Reading the interface between a minibinder and a phage tail terminator protein

The starting design is a helical minibinder of 94 residues that lays its first helix across the strands and loops of its target, a phage tail terminator family protein from Acidaminococcus. Every structure and binding effect described here is predicted by computation, not measured.

Target sequence: MIVTTELINGLARKLHSIRAYPVYVDEIKNNVQFPCWRIKLLDDASVKLVVGDRYQQEATFDVWMILNEMGEIDDVRGQVVDLAETLMYDLEVIALEDGTKVRGSDLHYRITDGVLHVFVTYAPFTRRIRQAGEVMKHLDVSGKTKG

Starting design: SMSKRLKAAKKAAEYMNNMLIILEDQYPSEETEELREKAKKLAKKAVKAEEEEEAVKLVKEGIETLKEYRKVEKNEDARDFLSNWIEKLEKILS

Predicted structure:
């Protein structure tokens, strides 16, 4: 949970640095402004034990880019494709709040009904410190890319 | 050069398409699907219209379709989304 929130925030900072549009997480409310970004967490973030107290947490995102500039641009689809290809490289690495770098994988895109979708998976390593007879509430994030 | 009103109609049409994409993803239902597709089709035609009168007519038909969509829609968040955007689209066109 905490790692997922840090991934979302790191991804949001990255998207905003690419284009300074509003960033919406999961649900877009009726006060949406266009153009905008949406970060949609796809189902089933997962956690796998790697060894000892080290786990790999995985989260996959569907990043939406909704452009609303048709009156000034004649070939919106061609521009979106070029941007999609660039964006996939830009999302290869994001930074968490503490500066930890996380590398993305499985990057691909689709254009559906004029919305650009970029899919990316981040799977940082984490560590959990267990106390005798108690587990939980003491989560240590240790999935640094710099390692 | 494009008239001011033609530009407003095309802007409204683009917003209409974008809101319908969001509604389709967040609040899908079989009962509203035909109305969503009808409004999306009208918006796409309005985006491509070259004449002011045609674009405005298509957007107005789209807005009326959105009003019918709202009448059929049972989800409160989706109804609020529709109400807010119908009002915005009417302002853009006025």
């Amino acid at each position: 949970m905490i790692v997922t929130t840090e991934l979302i925030n790191g991804l949001a900072r990255k998207l905003h640095s690419i284009r300074a549009y509003p960033v919406y997480v999961d649900e877009i409310k009726n006060n949406v402004q266009f153009p905008c970004w949406r970060i949609k967490l796809l189902d089933d973030a997962s956690v796998k034990l790697v060894v000892g107290d080290r786990y790999q947490q995985e989260a996959t995102f569907d990043v939406w880019m909704i452009l609303n500039e048709m009156g000034e641009i004649d070939d919106v689809r061609g521009q979106v494709v070029d941007l999609a290809e660039t964006l996939m490289y830009d999302l290869e690495v994001i930074a968490l709040e503490d500066g930890t770098k996380v590398r993305g994988s499985d990057l691909h895109y689709r254009i559906t009904d004029g919305v650009l979708h970029v899919f990316v998976t981040y799977a940082p390593f984490t560590r959990r410190i267990r106390q005798a007879g108690e587990v939980m509430k003491h989560l240590d994030v240790s999935g640094k890319t710099k390692g | 050069s494009m008239s001011k009103r033609l530009k407003a109609a095309k802007k409204a049409a683009e917003y209409m398409n974008n809101m319908l994409i969001i509604l389709e993803d967040q609040y899908p239902s079989e009962e509203t699907e035909e109305l969503r597709e009808k409004a999306k089709k009208l918006a796409k035609k309005a985006v491509k219209a070259e004449e002011e009168e045609e674009a405005v007519k298509l957007v107005k038909e789209g807005i009326e379709t959105l009003k019918e969509y709202r009448k059929v829609e049972k989800n409160e968040d989706a109804r609020d989304f529709l109400s807010n955007w119908i009002e915005k689209l009417e302002k853009i066109l006025s």

Along the binder's first helix, Y15, N18, I21 and I22 cover a hydrophobic patch that includes target F34, W64 and I66. Binder E14 hydrogen-bonds to the backbone of target E69 and M70, while binder D25 forms salt bridges with target R38 and K40. Binder Q26, Y27 and the fourth helix meet the target loop running from E27 to F34. Each candidate carries mutations of the current lead, initially this design, and is compared with it.

Problem: Briefly, what do E to R at position 14, N to L at 18, V to M at 47 and T to V at 65 do to binding?

Solution: They have no clear predicted effect, so the lead stays. Binder R14 gives up the backbone hydrogen bonds but still rests against target M70 and reaches G71. Binder L18 covers target F34 and I66 as asparagine does, suggesting room for either polar or greasy groups. Positions 47 and 65 lie outside the interface.

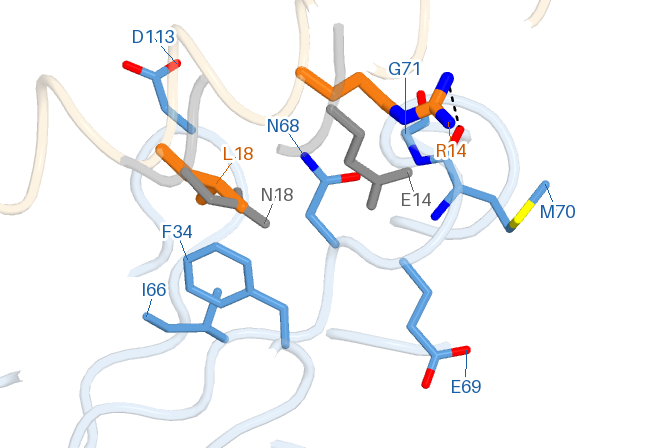
N to L at position 18 and E to R at 14 near target F34, I66 and M70, with old side chains gray, new ones orange and target residues blue. Each close-up shows one of several predicted models, with close polar atoms joined by dashes; some don't hold up in repeat predictions, and the text doesn't count them.

Problem: Would E to I at position 14, Y to L at 15, Y to K at 27 and K to N at 40 disrupt binding?

Solution: Yes, predicted binding is severely disrupted. No reliable complex emerges, so there are no new contacts to read. The replaced binder side chains supply hydrogen bonds to target E27, E69 and M70, cover for F34 and a salt bridge to D113. Removing them together may be too much.

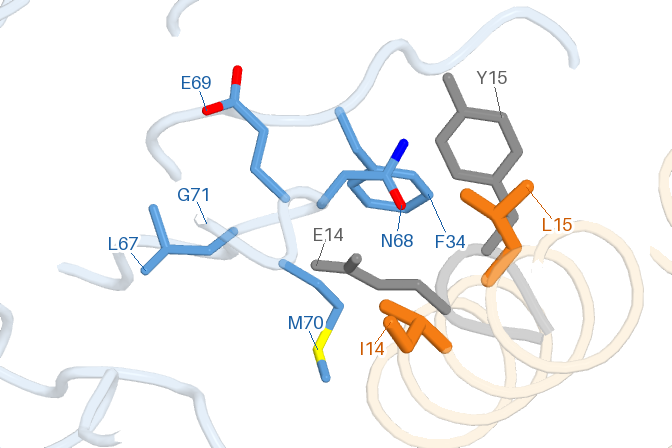
E to I at position 14 and Y to L at 15 beside target F34, N68 and M70.

Problem: What happens if we go with E to Q at position 14, Y to D at 15, N to A at 18 and K to R at 44?

Solution: Predicted binding is roughly unchanged, and the lead stays. Binder Q14 shifts to target N68, which D15 now hydrogen-bonds while still touching F34. The small binder A18 keeps target F34 but loses I66, and R44 preserves the salt bridge to target D113. Position 15 apparently can do without an aromatic ring.

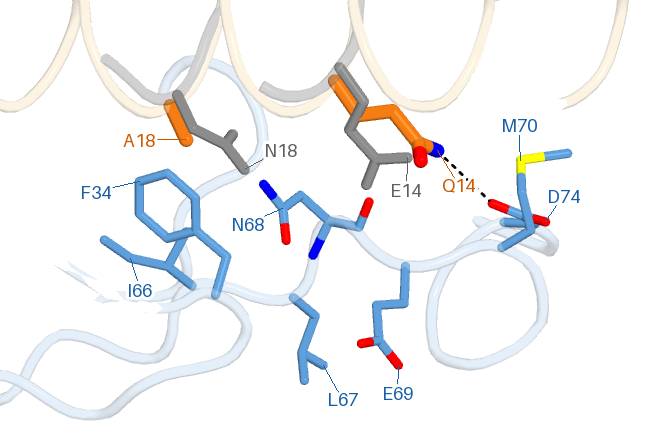
E to Q at position 14 and N to A at 18 near target F34, I66 and N68.

Problem: How does binding respond to M to L at position 19, I to V at 22, D to F at 80 and K to R at 88?

Solution: It is predicted to suffer badly, and the binder finds no dependable placement. In the lead, binder I22 nestles among target I28, F34 and I66, whereas the other mutated residues make little or no contact. A shorter valine might underfill that hollow, though it is not tested alone.

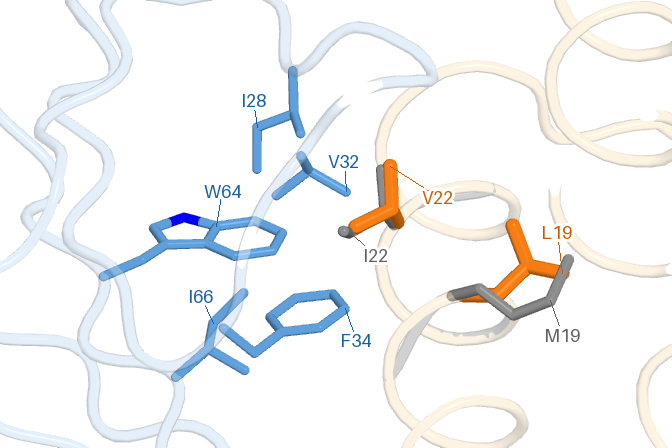
I to V at position 22 and M to L at 19, overlaid on the lead's pose near target I28, F34 and I66.

Problem: Would E to R at position 14, N to Q at 18, I to V at 21 and Y to F at 27 disrupt binding?

Solution: Yes, modelled binding weakens. Binder R14 only grazes the target, Q18 loses target F34, and V21 loses target V115. Binder F27 lacks the hydroxyl that bonds to target E27. These small losses may add up.

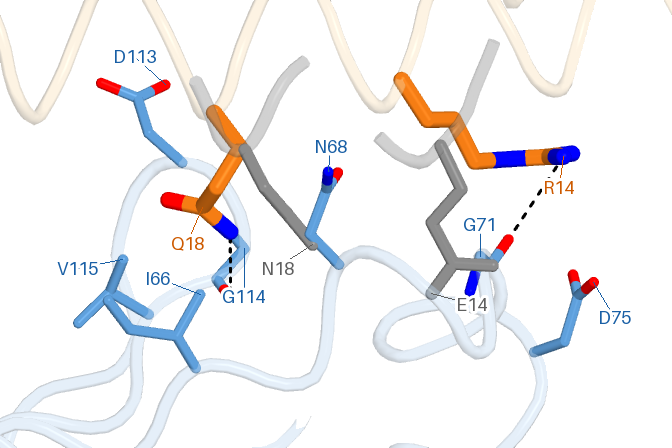
N to Q at position 18 and E to R at 14 near target I66, N68 and G71.

Problem: What happens with Y to T at position 15, D to L at 25, V to M at 47 and D to Y at 80?

Solution: Predicted binding gets much weaker, with no trustworthy arrangement of the chains. In the lead, binder D25 lies against target W64 and pairs with target R38 and K40. Leucine cannot balance those positive charges, a plausible cause, although binder Y15 also gives up its ring beside target F34.

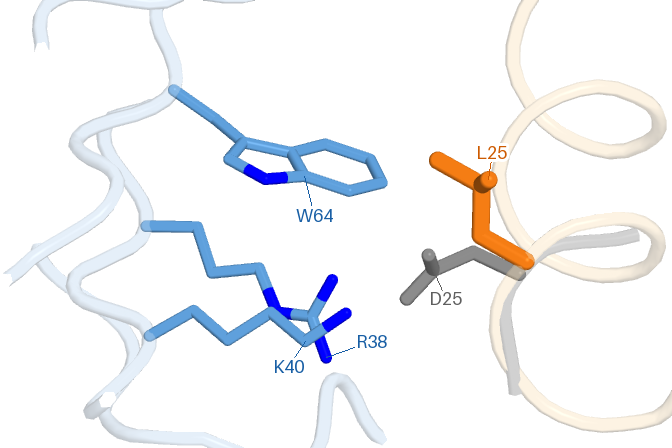
D to L at position 25, overlaid on the lead's pose beside target R38, K40 and W64.

Problem: Briefly, what about E to Q at position 14, N to V at 18, D to I at 25 and F to H at 81?

Solution: They greatly impair predicted binding, and the docking is again uncertain. Binder Q14 has already appeared in a neutral candidate, while F81 normally leans on target K29 and N30. A second hydrophobic replacement of binder D25 strengthens the inference that its charge matters.

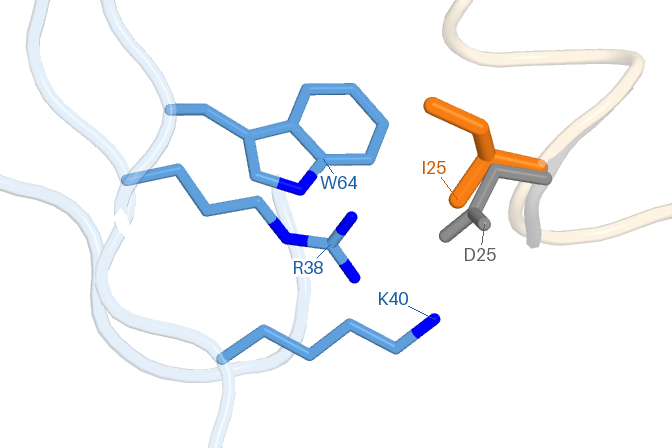
D to I at position 25, overlaid on the lead's pose beside target R38, K40 and W64.

Problem: Would E to Y at position 14, N to H at 17, I to V at 21 and K to R at 44 disrupt binding?

Solution: No, they enhance predicted binding, and all are carried forward in the new lead. Binder Y14 lies against target E69 and M70 and keeps a hydrogen bond to the E69 backbone. Where asparagine merely brushes target D113, binder H17 rests on it and bonds to its backbone. These polar rings may outweigh the loosening of binder V21 and R44 from target D113.

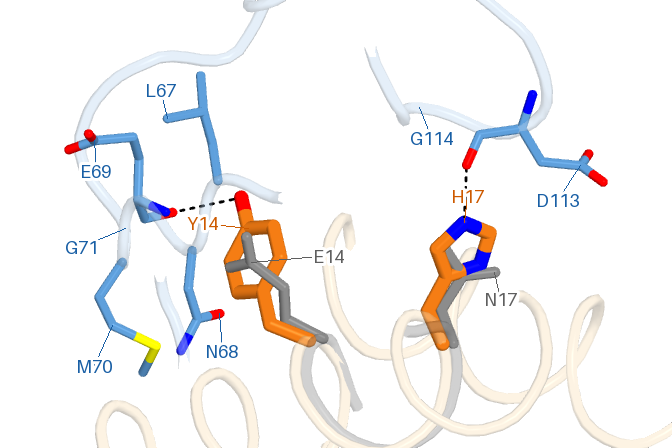
E to Y at position 14 and N to H at 17 beside target E69, M70 and D113.

Problem: What happens if we choose Y to F at position 14, E to R at 24, Q to L at 26 and F to L at 81?

Solution: Binding is expected to weaken. Binder F14 slides toward target N68, G71 and I73, and neither it nor L26 keeps its hydrogen bond to the target backbone. Binder L81 loses target K29. Binder R24 removes a like-charge clash with target D113 but gains no partner, so the lost polar contacts may dominate.

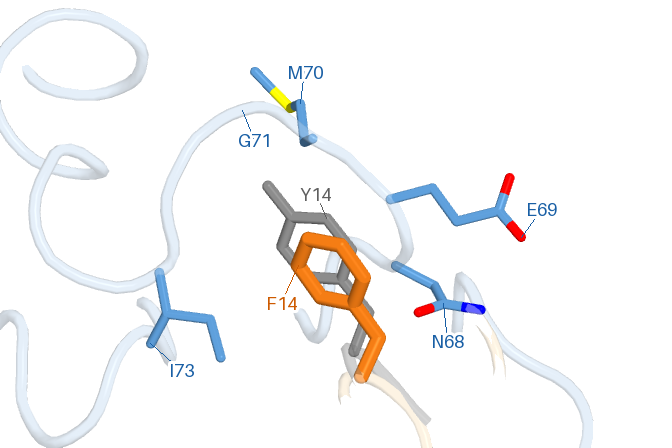
Y to F at position 14 near target N68, E69, G71 and I73.

Problem: How does binding respond to V to A at position 47, V to A at 59, F to M at 81 and W to M at 85?

Solution: It is predicted to improve, and this candidate becomes the current lead. Binder M81 keeps target K29 but loses N30. Binder M85 leaves target V32 and F34, which binder M19 now covers, while Y14 gains target N68. Removing the bulky tryptophan may let the first helix settle closer, but the alanines, both outside the interface, could also contribute.

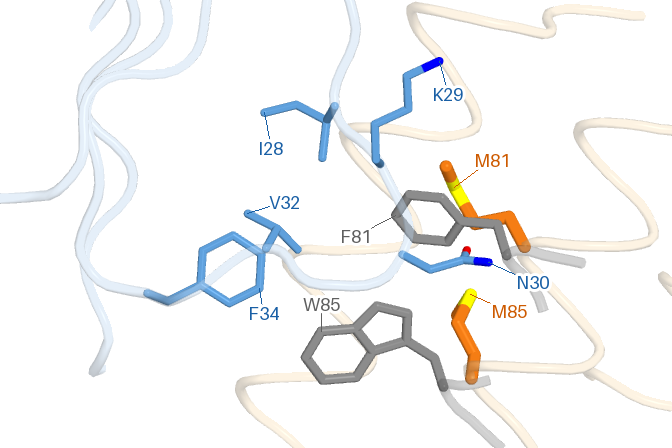
F to M at position 81 and W to M at 85 near target K29, N30, V32 and F34.

Problem: Would I to N at position 22, E to F at 24, Q to H at 26 and K to Y at 88 disrupt binding?

Solution: Yes, and the predicted loss is large. Binder N22 retains target I28 but loses F34 and I66, and H26 drops the hydrogen bond to the target I28 backbone. Binder F24 and Y88 find no lasting partner. A polar amide probably suits the hydrophobic hollow poorly.

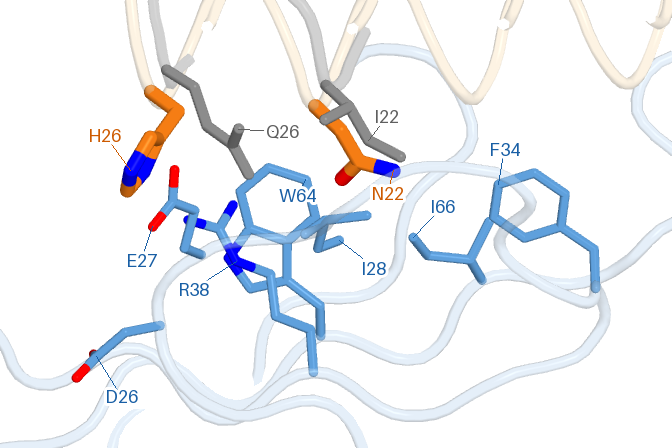
Q to H at position 26 and I to N at 22 near target E27, I28, F34 and I66.

Problem: What happens with Y to Q at position 14, H to Y at 17, N to L at 18 and V to K at 72?

Solution: Modelled binding gets weaker. Binder Q14 only skims the loop that tyrosine covers. Binder Y17 and L18 still touch the target but lose hydrogen bonds to its backbone at D113 and L67 respectively, suggesting that bulk cannot replace those bonds. Binder K72 is away from the interface.

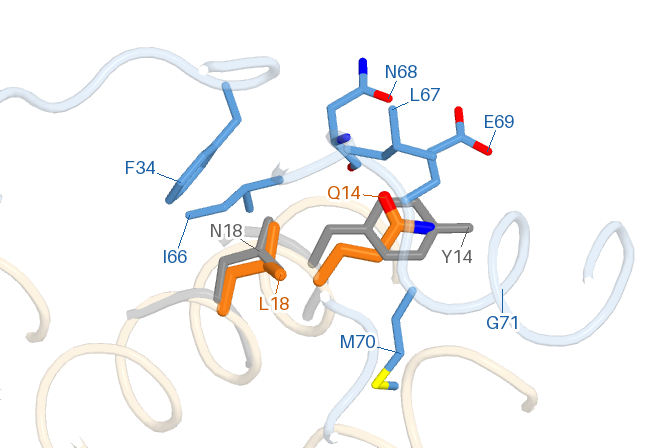
Y to Q at position 14 and N to L at 18 near target F34, L67, N68 and M70.

Problem: Briefly, what do V to I at position 21, E to N at 24, Q to H at 26 and K to I at 48 do?

Solution: They have little predicted effect, and the lead stays. Binder I21 adds target V115, and N24 removes the repulsion with target D113, but I48 loses target E72. Here binder H26 keeps the bond to the target I28 backbone, so histidine can evidently serve at this position.

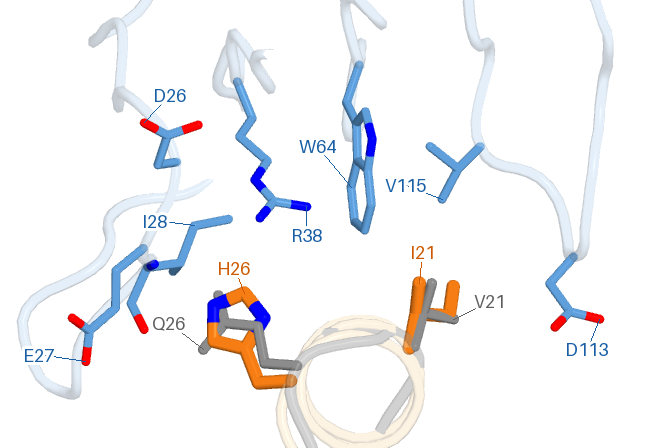
Q to H at position 26 and V to I at 21 near target I28, W64 and V115.

Problem: Would Q to E at position 26, Y to V at 27, K to M at 48 and N to P at 84 disrupt binding?

Solution: Yes, predicted binding falls sharply. Binder E26 gains a salt bridge to target R38, but V27 loses target E27 and M48 loses target E72. Proline at binder position 84 may distort the fourth helix, where D80 loses its hydrogen bond to target N30.

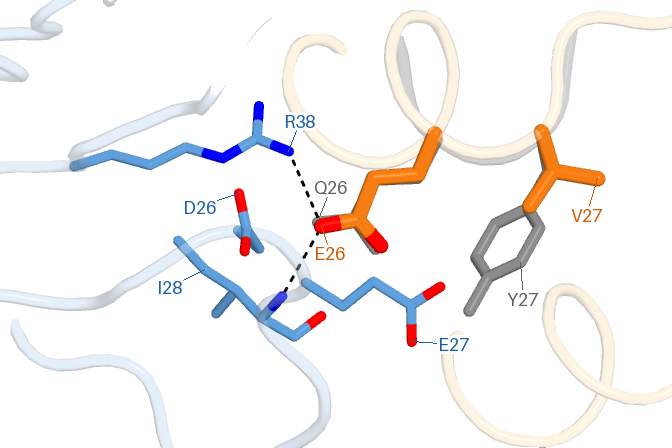
Q to E at position 26 and Y to V at 27 near target E27, I28 and R38.

Problem: What happens if we go with E to D at position 24, Q to K at 26, M to F at 81 and K to Y at 88?

Solution: Predicted binding gets much weaker. Binder K26 bonds to the backbone of target D26 instead of I28, and binder H17 and Y27 lose their hydrogen bonds too. Binder D24 still faces the like charge of target D113, F81 adds target I28, and Y88 stays clear. Lysine may sit poorly near the positive target R38.

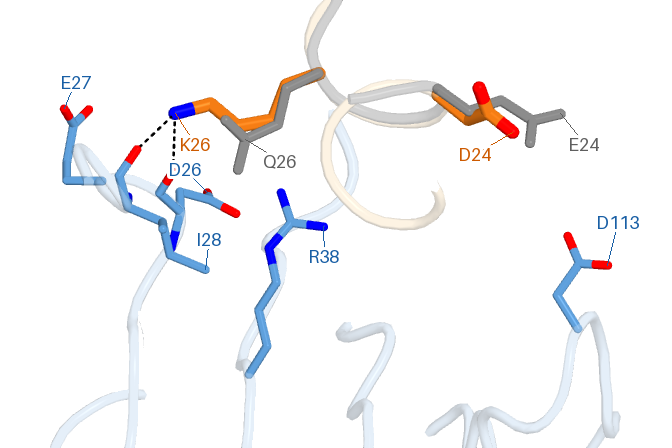
Q to K at position 26 and E to D at 24 near target D26, I28, R38 and D113.

Problem: How does binding respond to Y to V at position 14, H to V at 17, N to M at 18 and Y to R at 27?

Solution: The prediction is that it is impaired. Binder V14 and V17 leave target M70 for I73, and V17 and M18 lose the hydrogen bonds to target D113 and L67. New salt bridges, from binder R27 to target E27 and binder R44 to target D113, apparently do not compensate.

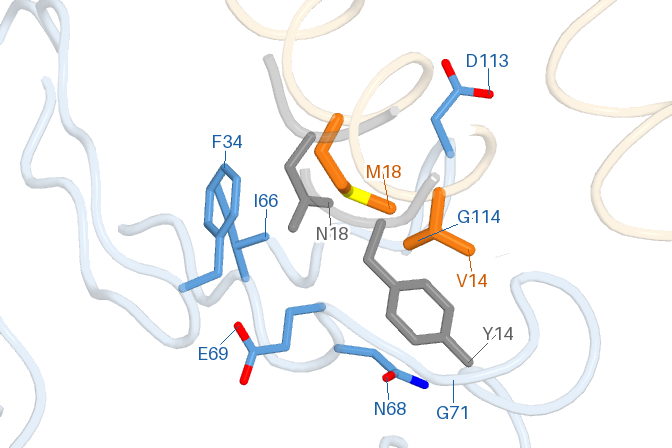
N to M at position 18 and Y to V at 14 near target F34, I66 and E69.

Problem: Would L to H at position 6, Y to Q at 14, N to G at 18 and M to F at 81 disrupt binding?

Solution: Yes, computed binding declines. Binder Q14 bonds to the target N68 backbone but gives up the tyrosine's broad coverage. Binder G18, a poor helix former with no side chain, loses target I66 and L67 and hardly reaches F34. Binder F81 keeps target K29, and H6 makes no lasting contact. The thinner cover from the first helix is a likely explanation.

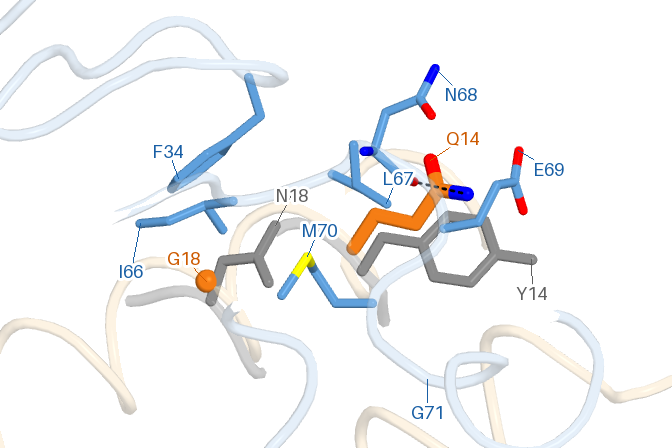
Y to Q at position 14 and N to G at 18 near target F34, I66, N68 and M70.

The best design overall, predicted to bind better than the start and with a confidently modelled interface, carries Y14, H17, V21, R44, A47, A59, M81 and M85.

Final design: SMSKRLKAAKKAAYYMHNMLVILEDQYPSEETEELREKAKKLARKAAKAEEEEEAVKLAKEGIETLKEYRKVEKNEDARDMLSNMIEKLEKILS

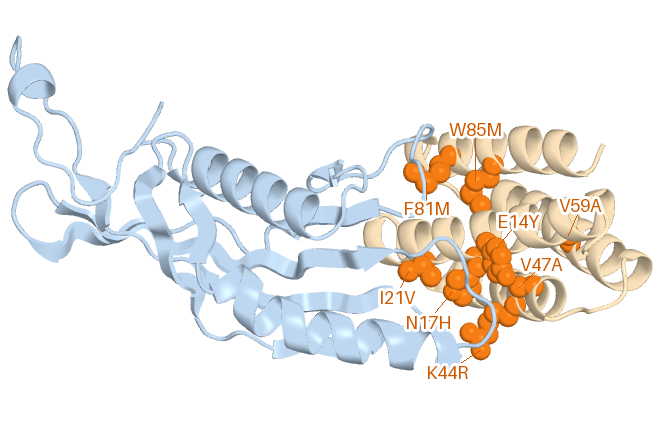
The whole final complex, with the target pale blue, the binder pale orange and side chains that differ from the start as orange spheres.

The predictions favor a first helix that combines hydrophobic cover with hydrogen bonds to the target backbone, though mutations always come in groups and each preference is an inference. At its center, they favor binder I22 against target I28, F34 and I66, valine or isoleucine at 21 against target W64, and binder D25 facing target R38 and K40. Around these, they favor binder Y14 over the target loop from N68 to M70, with binder H17, N18 and Q26 bonding to the target backbone and Y27 bonding to target E27. Methionines at binder positions 81 and 85 go with binder M19 covering target V32 and F34.

The predictions argue against a smaller or polar residue at binder position 22, a hydrophobic one at 25, lysine at 26, proline at 84, and trading the lead's hydrogen bonds for extra hydrophobic bulk or salt bridges.